User: What surface does this minibinder cover on its target, Replication factor A protein 3 from Tulasnellaceae?

Target: MEHSTPRVNSALLPKYVGRTVRLTCKIIKLQGETAIVKAPDEGQVTVKLTMDSNISDDFVDIIGKVEDANTIKMYRSSNWGSNVDLDLVNKTIEEIHRLTDWFN

Starting binder: SLFPILILFSDARQEVKQRVPPDKKRQPLSKAVEIFEPLFKEEKRKAEEEGEDEEEIERFEEMMEEMINEMHHYIRFLKKNQ

Here is the predicted structure of the unmutated complex.
């Protein structure tokens, strides 16, 4: 079975170092080859961008590899518009992990 | 917008399918439907109050109904095979 691509918040990043994850986030600042973003739990995450990133919205959904407790190397991004309820996203992330953690 | 909640529901289903043993999937999937169904309805209500595009709201409703129906069908399948 291939690895799942779990959806995470910033607090979960240490658990997933070395794995590919999905992060929905708000762009705080774009700094050339990196972005500083706000995760659904309001933590700051550093995202290493690729040359072909197509980030144009305030909110994006990122697939990438967790490099350390607060850094993700981006593989793909999708623009999710200007009005995303990050608290709802975070609640959803927490519920998904609760539903699956019972069987770990 | 309306599509994030649909994507989040799809992710929940995928995570349970991939990480929970087959004989234990029914309860977490049923719980996911219980959690998300009212959230879908609330997001639609907010979009209607905020005057979002009627075509986008209609498409959301169609996708939501399809995903909920597929989940109920899958849960029934799991119940019959336990």
């Amino acid at each position: 079975m291939e690895h799942s691509t779990p959806r995470v918040n910033s607090a979960l990043l240490p658990k997933y170092v070395g794995r590919t994850v999905r992060l929905t986030c708000k762009i705080i600042k774009l700094q050339g080859e990196t972005a500083i973003v706000k995760a659904p739990d309001e933590g700051q995450v550093t995202v290493k961008l690729t040359m072909d990133s197509n980030i144009s919205d305030d909110f994006v959904d990122i697939i990438g590899k967790v490099e350390d407790a607060n850094t993700i190397k981006m593989y793909r991004s999708s623009n999710w518009g200007s009005n995303v309820d990050l608290d709802l996203v975070n609640k959803t992330i927490e519920e998904i992990h609760r539903l699956t953690d019972w069987f770990n | 917008s309306l599509f994030p909640i649909l994507i989040l529901f799809s992710d929940a289903r995928q995570e349970v399918k991939q990480r929970v043993p087959p004989d234990k999937k029914r309860q977490p999937l049923s719980k996911a439907v219980e959690i998300f169904e009212p959230l879908f309805k609330e997001e639609k209500r907010k979009a209607e109050e905020e005057g979002e595009d009627e075509e986008e709201i209609e498409r959301f409703e169609e996708m939501m109904e399809e995903m909920i129906n597929e989940m109920h069908h899958y849960i029934r399948f799991l119940k019959k095979n336990q």

Reply: Two binder helices cover the target's C-terminal helical face, including Leu88, Thr92, Ile96 and Phe103, along with nearby Trp80 and the N-terminal loop around Pro6 and Arg7. All structures and rankings here are computed predictions, with nothing measured in a laboratory. Each round is compared with the template, the best design so far.

User: Binder Glu15 rests against target Pro6 and Ile96. What does E15W do?

Reply: It ranks lower, and the binder has no reliable placement. A bulky indole may fit poorly between the target's loop and helix.

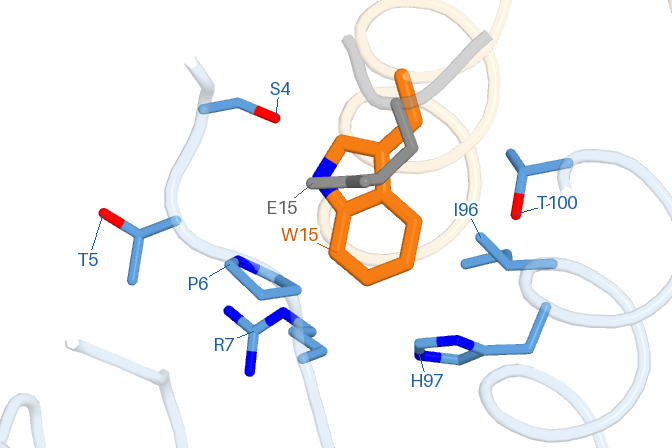
E15W near target Pro6, Arg7 and Ile96, with the old side chain gray, the new one orange and target residues blue. Each close-up shows one of several predicted models, with close polar atoms joined by dashes; a bond that most other predictions lack is treated as absent in the text.

User: Pro4, in the binder's first helix, touches target Trp80. How about P4L?

Reply: This ranks far higher and becomes the template. Leu4 keeps target Trp80 and also reaches Leu88 and Val89. Binder Leu8 gains target Leu88 and binder Phe36 gains target Ile96, while binder Pro28 leaves target Phe103. Leucine probably fills this nonpolar patch better, and may steady the helix.

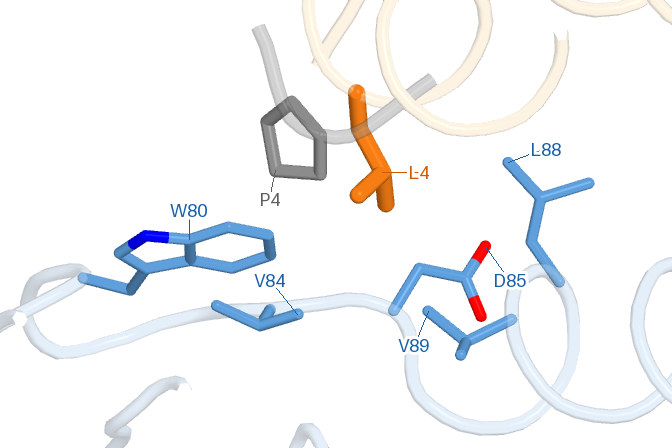
P4L beside target Trp80, Leu88 and Val89.

User: Binder Glu43, in the second helix, touches target Leu88 near the similarly charged Asp85. What about E43M?

Reply: The design ranks far lower, with no dependable arrangement of the complex. Removing a repulsion might be expected to help, so the contacts don't explain this.

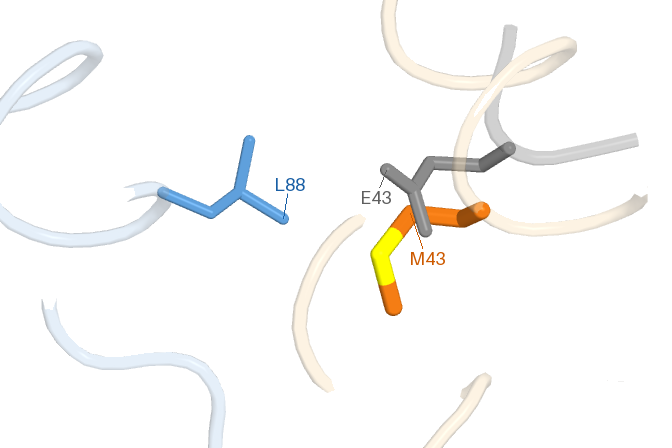
E43M beside target Leu88.

User: And L8Y? Binder Leu8 sits among target Arg7, Leu88, Val89 and Thr92.

Reply: It ranks far lower, and the docking becomes uncertain. This enclosed spot probably lacks room for tyrosine's ring and hydroxyl.

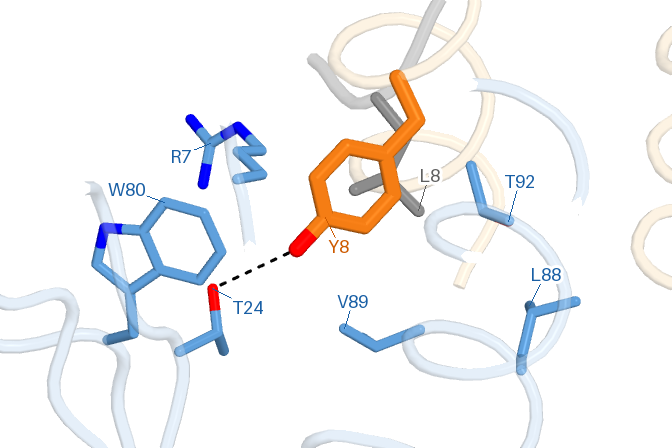
L8Y among target Arg7, Leu88, Val89 and Thr92.

User: In this template, binder Glu15 leans on target Pro6. How does E15S fare?

Reply: The ranking is essentially unchanged, so the template stays. Ser15 only grazes target Ile96 and Thr100. Binder Leu4 loses target Leu88 and binder Leu8 loses target Arg7, but binder Arg19 no longer sits near the target's own Arg19. Lost packing and eased repulsion may cancel.

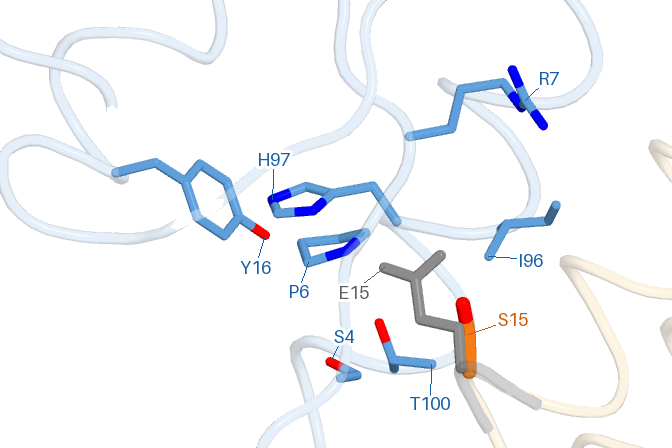
E15S near target Pro6, Ile96 and Thr100.

User: Binder Val20 touches target Phe103, and binder Leu39 touches target Leu88 and Lys91. What if V20Q and L39D come together?

Reply: The pair ranks far lower and yields no trustworthy placement. Both put polar groups where nonpolar side chains meet the target, probably making burial costly, but their effects can't be separated.

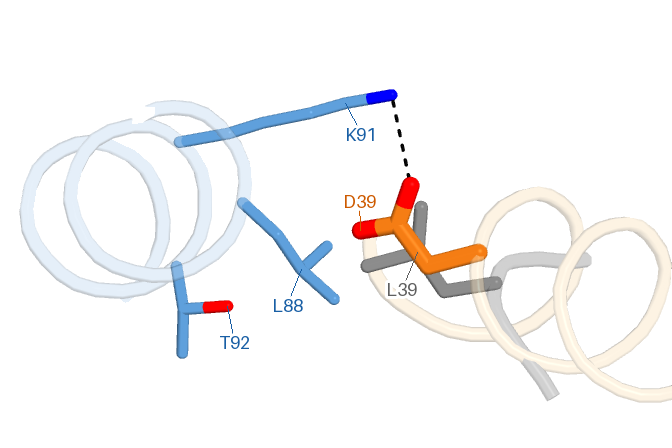
L39D near target Leu88, Lys91 and Thr92.

User: What about P21L with L39Q? Binder Pro21 lies against target Phe103, and binder Leu39 against target Leu88 and Lys91.

Reply: This also ranks far lower, leaving the binder's position unresolved. A polar residue at binder position 39 is the shared suspect, though losing proline could also loosen the binder's loop.

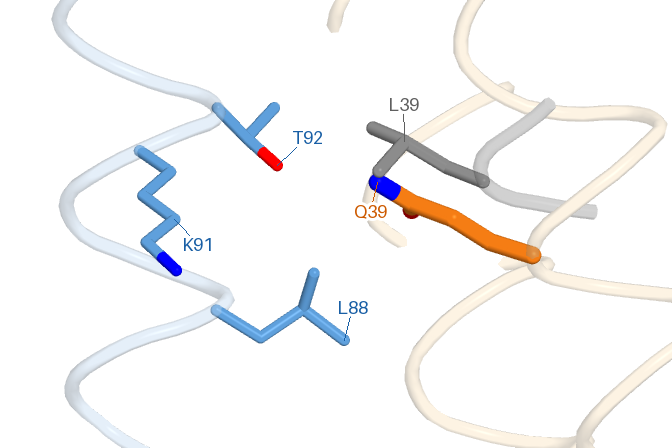
L39Q near target Leu88, Lys91 and Thr92.

User: Binder Ile5 contacts target Leu88. What happens with I5W?

Reply: It ranks about the same and isn't kept. Trp5 finds no consistent partner, and binder Arg19 loses its hydrogen bond to target Thr100. The isoleucine's contact seems dispensable.

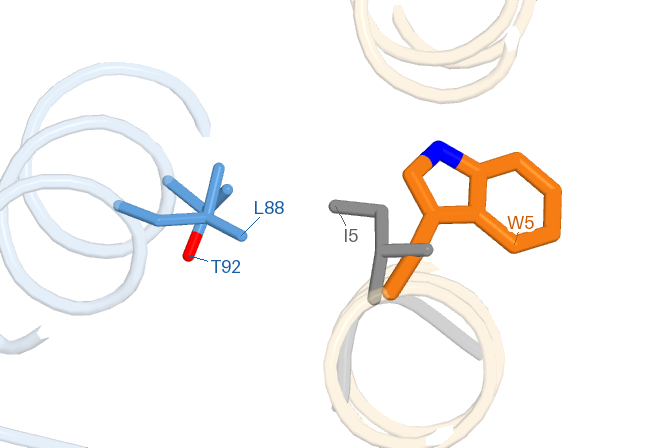
I5W near target Leu88 and Thr92.

User: Binder Gln18 touches target His3 and Ser4 and hydrogen bonds to the backbone of Glu2 and Ser4. Binder Phe36 rests on target Thr92 and Ile96. How do Q18K and F36Y do together?

Reply: They rank far lower, and no convincing complex emerges. Lysine cannot reproduce an amide's hydrogen bonding, and tyrosine may push a hydroxyl into nonpolar packing. Either could be responsible.

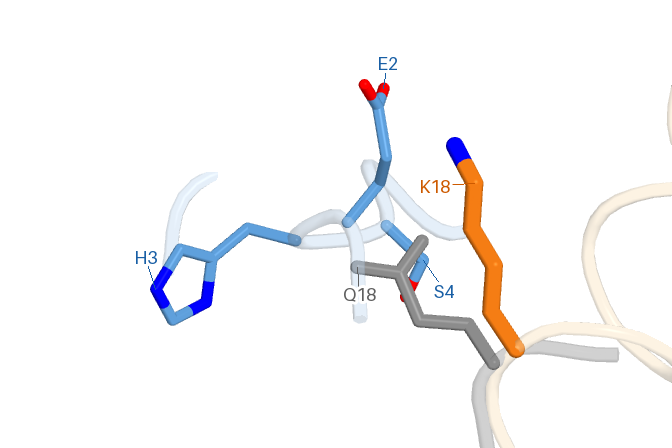
Q18K beside target Glu2, His3 and Ser4.

User: Binder Arg19 hydrogen bonds to target Tyr16 and Thr100, packs against the latter, and lies near target Arg19. What does R19Q bring?

Reply: It ranks higher and is carried forward. Gln19 still touches target Thr100 and now hydrogen bonds to Asn104. A neutral amide likely preserves polar contact while removing the repulsion between arginines.

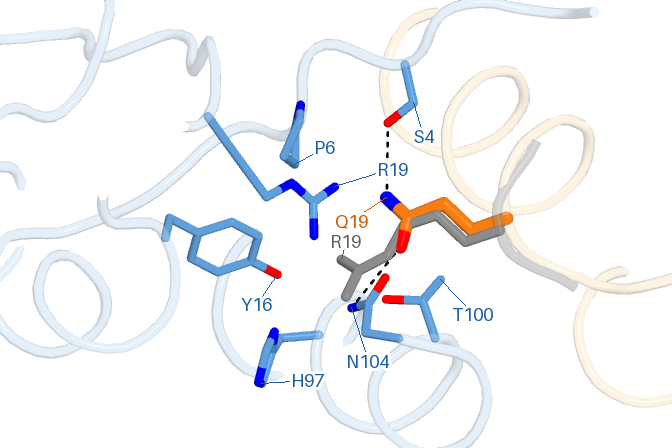
R19Q among target Tyr16, Arg19, Thr100 and Asn104.

User: What about L39F alone, where binder Leu39 meets target Leu88 and Lys91?

Reply: That ranks far lower, with no settled docking. Since the designs with aspartate and glutamine here also fall, the site may need leucine's shape as well as its nonpolar character.

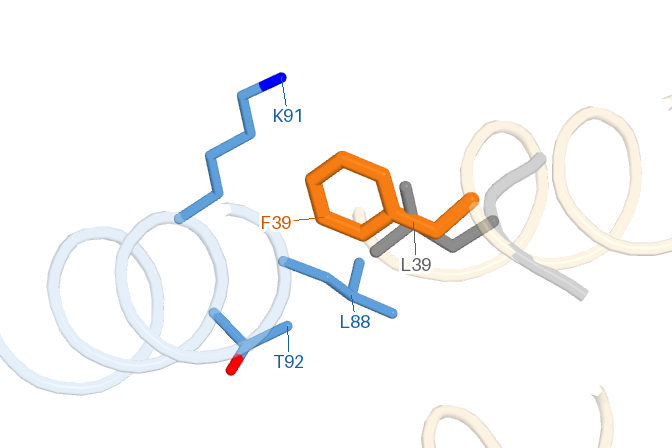
L39F near target Leu88, Lys91 and Thr92.

User: Binder Ser10 has no regular target contact, while binder Glu15 touches target Pro6 and Ile96 and hydrogen bonds to Arg7's backbone. What comes of S10R with E15Q?

Reply: Together they rank higher, and both enter the template. Arg10 makes no lasting contact. Gln15 keeps the packing and has a backbone hydrogen bond to target Ser4. Binder Gln19 gains a hydrogen bond to target Thr100, while binder Ile7 loses target Trp80. The neutral amide may suit this partly nonpolar spot, but neither mutation is tested alone.

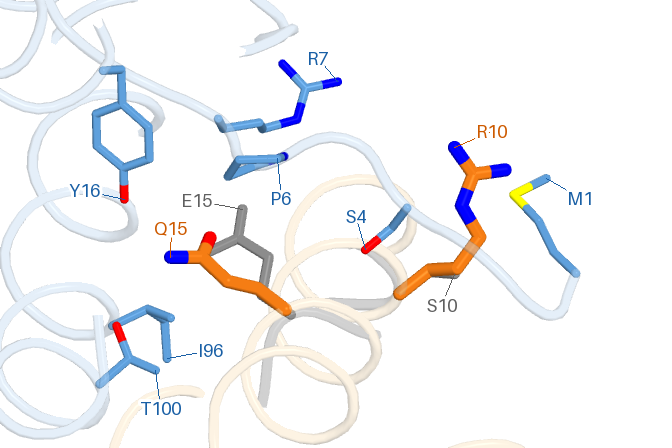
E15Q and S10R, with target Ser4, Pro6, Arg7 and Ile96.

User: Binder Leu8 contacts target Arg7, Leu88, Val89 and Thr92, and binder Gln19 hydrogen bonds to target Thr100 and Asn104. How about L8I with Q19L?

Reply: The result ranks far lower, and the binder cannot be placed with confidence. Isoleucine's branch near the backbone may fit poorly, and leucine cannot make glutamine's side-chain hydrogen bonds. Each one's share is unknown.

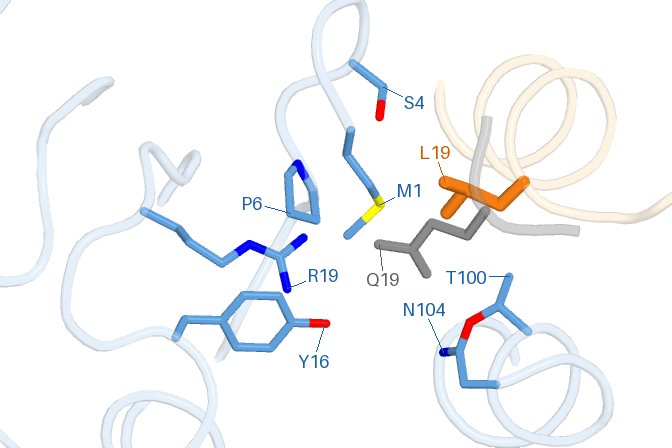
Q19L near target Tyr16, Thr100 and Asn104.

User: Binder Leu4 covers target Trp80, Leu88 and Val89. What does L4R do?

Reply: It ranks far lower. Arg4 touches target Trp80 and hydrogen bonds to its backbone, but gives up Leu88 and Val89. Binder Val20 gains target Thr100, while binder Leu8, Ile35 and Leu39 lose target Leu88, Leu99 and Lys91, respectively. The hydrogen bond apparently cannot repay the lost nonpolar packing.

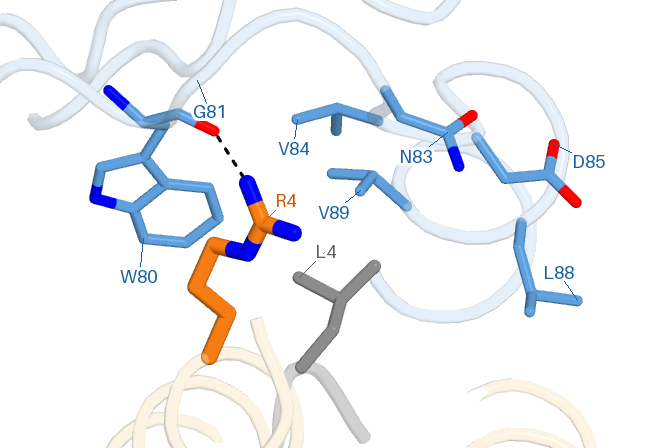
L4R beside target Trp80, Leu88 and Val89.

User: Binder Gln15 touches target Pro6 and Ile96, with a backbone hydrogen bond to Ser4. And if the mutation is Q15H?

Reply: Then the design ranks far lower. His15 keeps the packing but lacks that bond, and binder Gln19 loses its hydrogen bond to target Thr100. As with tryptophan, a rigid ring may sit awkwardly here.

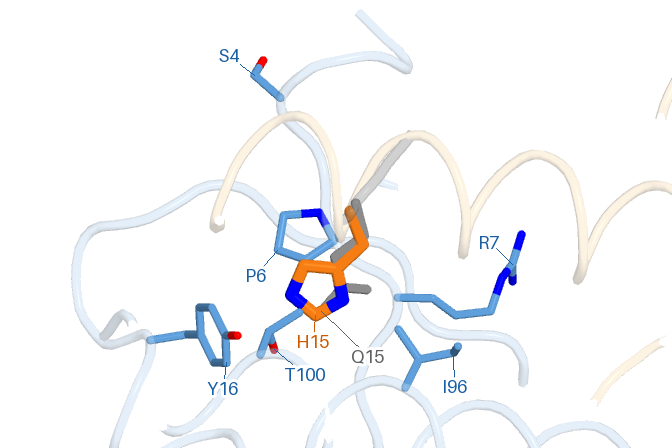
Q15H near target Ser4, Pro6 and Ile96.

User: Starting from those same contacts with target Ser4, Pro6 and Ile96, how does Q15M fare?

Reply: It too ranks far lower. Met15 leaves the target's loop and lies against Ile96, His97 and Thr100. Binder Val20 gains target Thr100, and binder Gln27 and Pro28 reach target Phe103. However, binder Leu4 and Leu8 lose some packing, and binder Gln19 again loses its bond to target Thr100. Given that serine is tolerated, polarity may matter more here than extra packing.

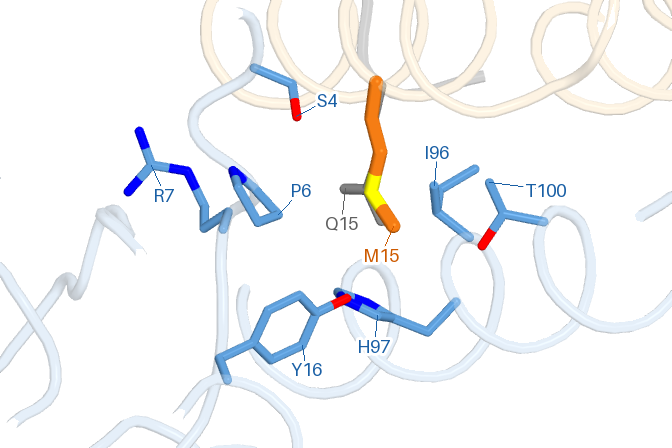
Q15M near target Pro6, Ile96, His97 and Thr100.

User: Binder Lys17, in the first helix, has no persistent contact with the target. What about K17V?

Reply: It ranks higher and becomes the template. Val17 also stays off the target, but binder Gln15 gains a hydrogen bond to target Thr100. The effect is presumably indirect, and the contacts don't reveal its cause.

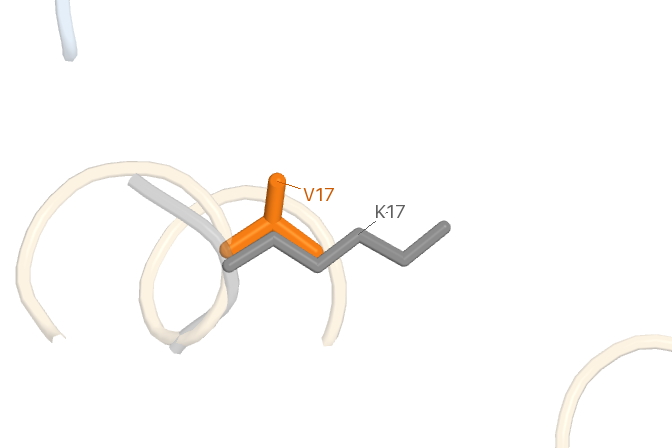
K17V on the binder, with no target residue close enough to draw.

User: Which design is best overall?

Reply: The one carrying P4L, S10R, E15Q, K17V and R19Q. It ranks far higher than the start and has a confidently predicted interface.

Final binder: SLFLILILFRDARQQVVQQVPPDKKRQPLSKAVEIFEPLFKEEKRKAEEEGEDEEEIERFEEMMEEMINEMHHYIRFLKKNQ

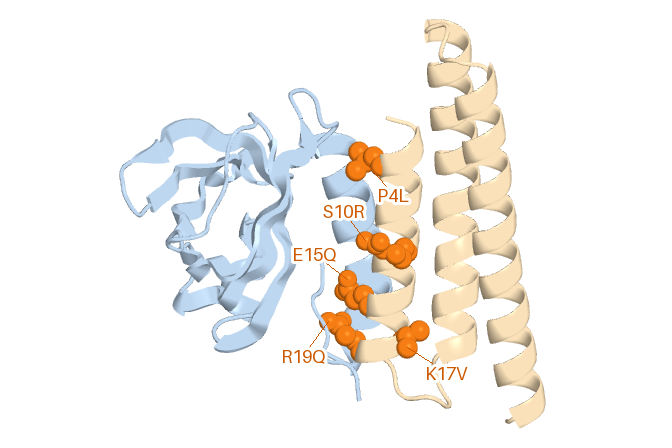
The whole final complex, with the target pale blue, the binder pale orange and side chains that differ from the start as orange spheres.

User: What does this target want from a binder?

Reply: The predictions favor a closely fitted nonpolar core. Binder Leu4 covers target Trp80 and Val89, and binder Leu8 sits among target Arg7, Leu88, Val89 and Thr92. Binder Ile35, Phe36 and Leu39 line the target's helix, while binder Val20 and Pro21 meet target Phe103.

Around that core, they favor neutral amides. Binder Gln15 hydrogen bonds to target His97 and Thr100, and binder Gln19 to target Tyr16 and Thr100. Binder Asp11 forms a salt bridge with target Arg7, though no round tests it.

On the binder, the predictions argue against arginine at position 4, aromatic rings at 8 and 39, rings or methionine at 15, and methionine at 43. Polar residues at 39 also look unfavorable, though they appear only in paired mutations. Binder position 5 seems more forgiving, and position 17 suggests that a residue can matter without touching the target.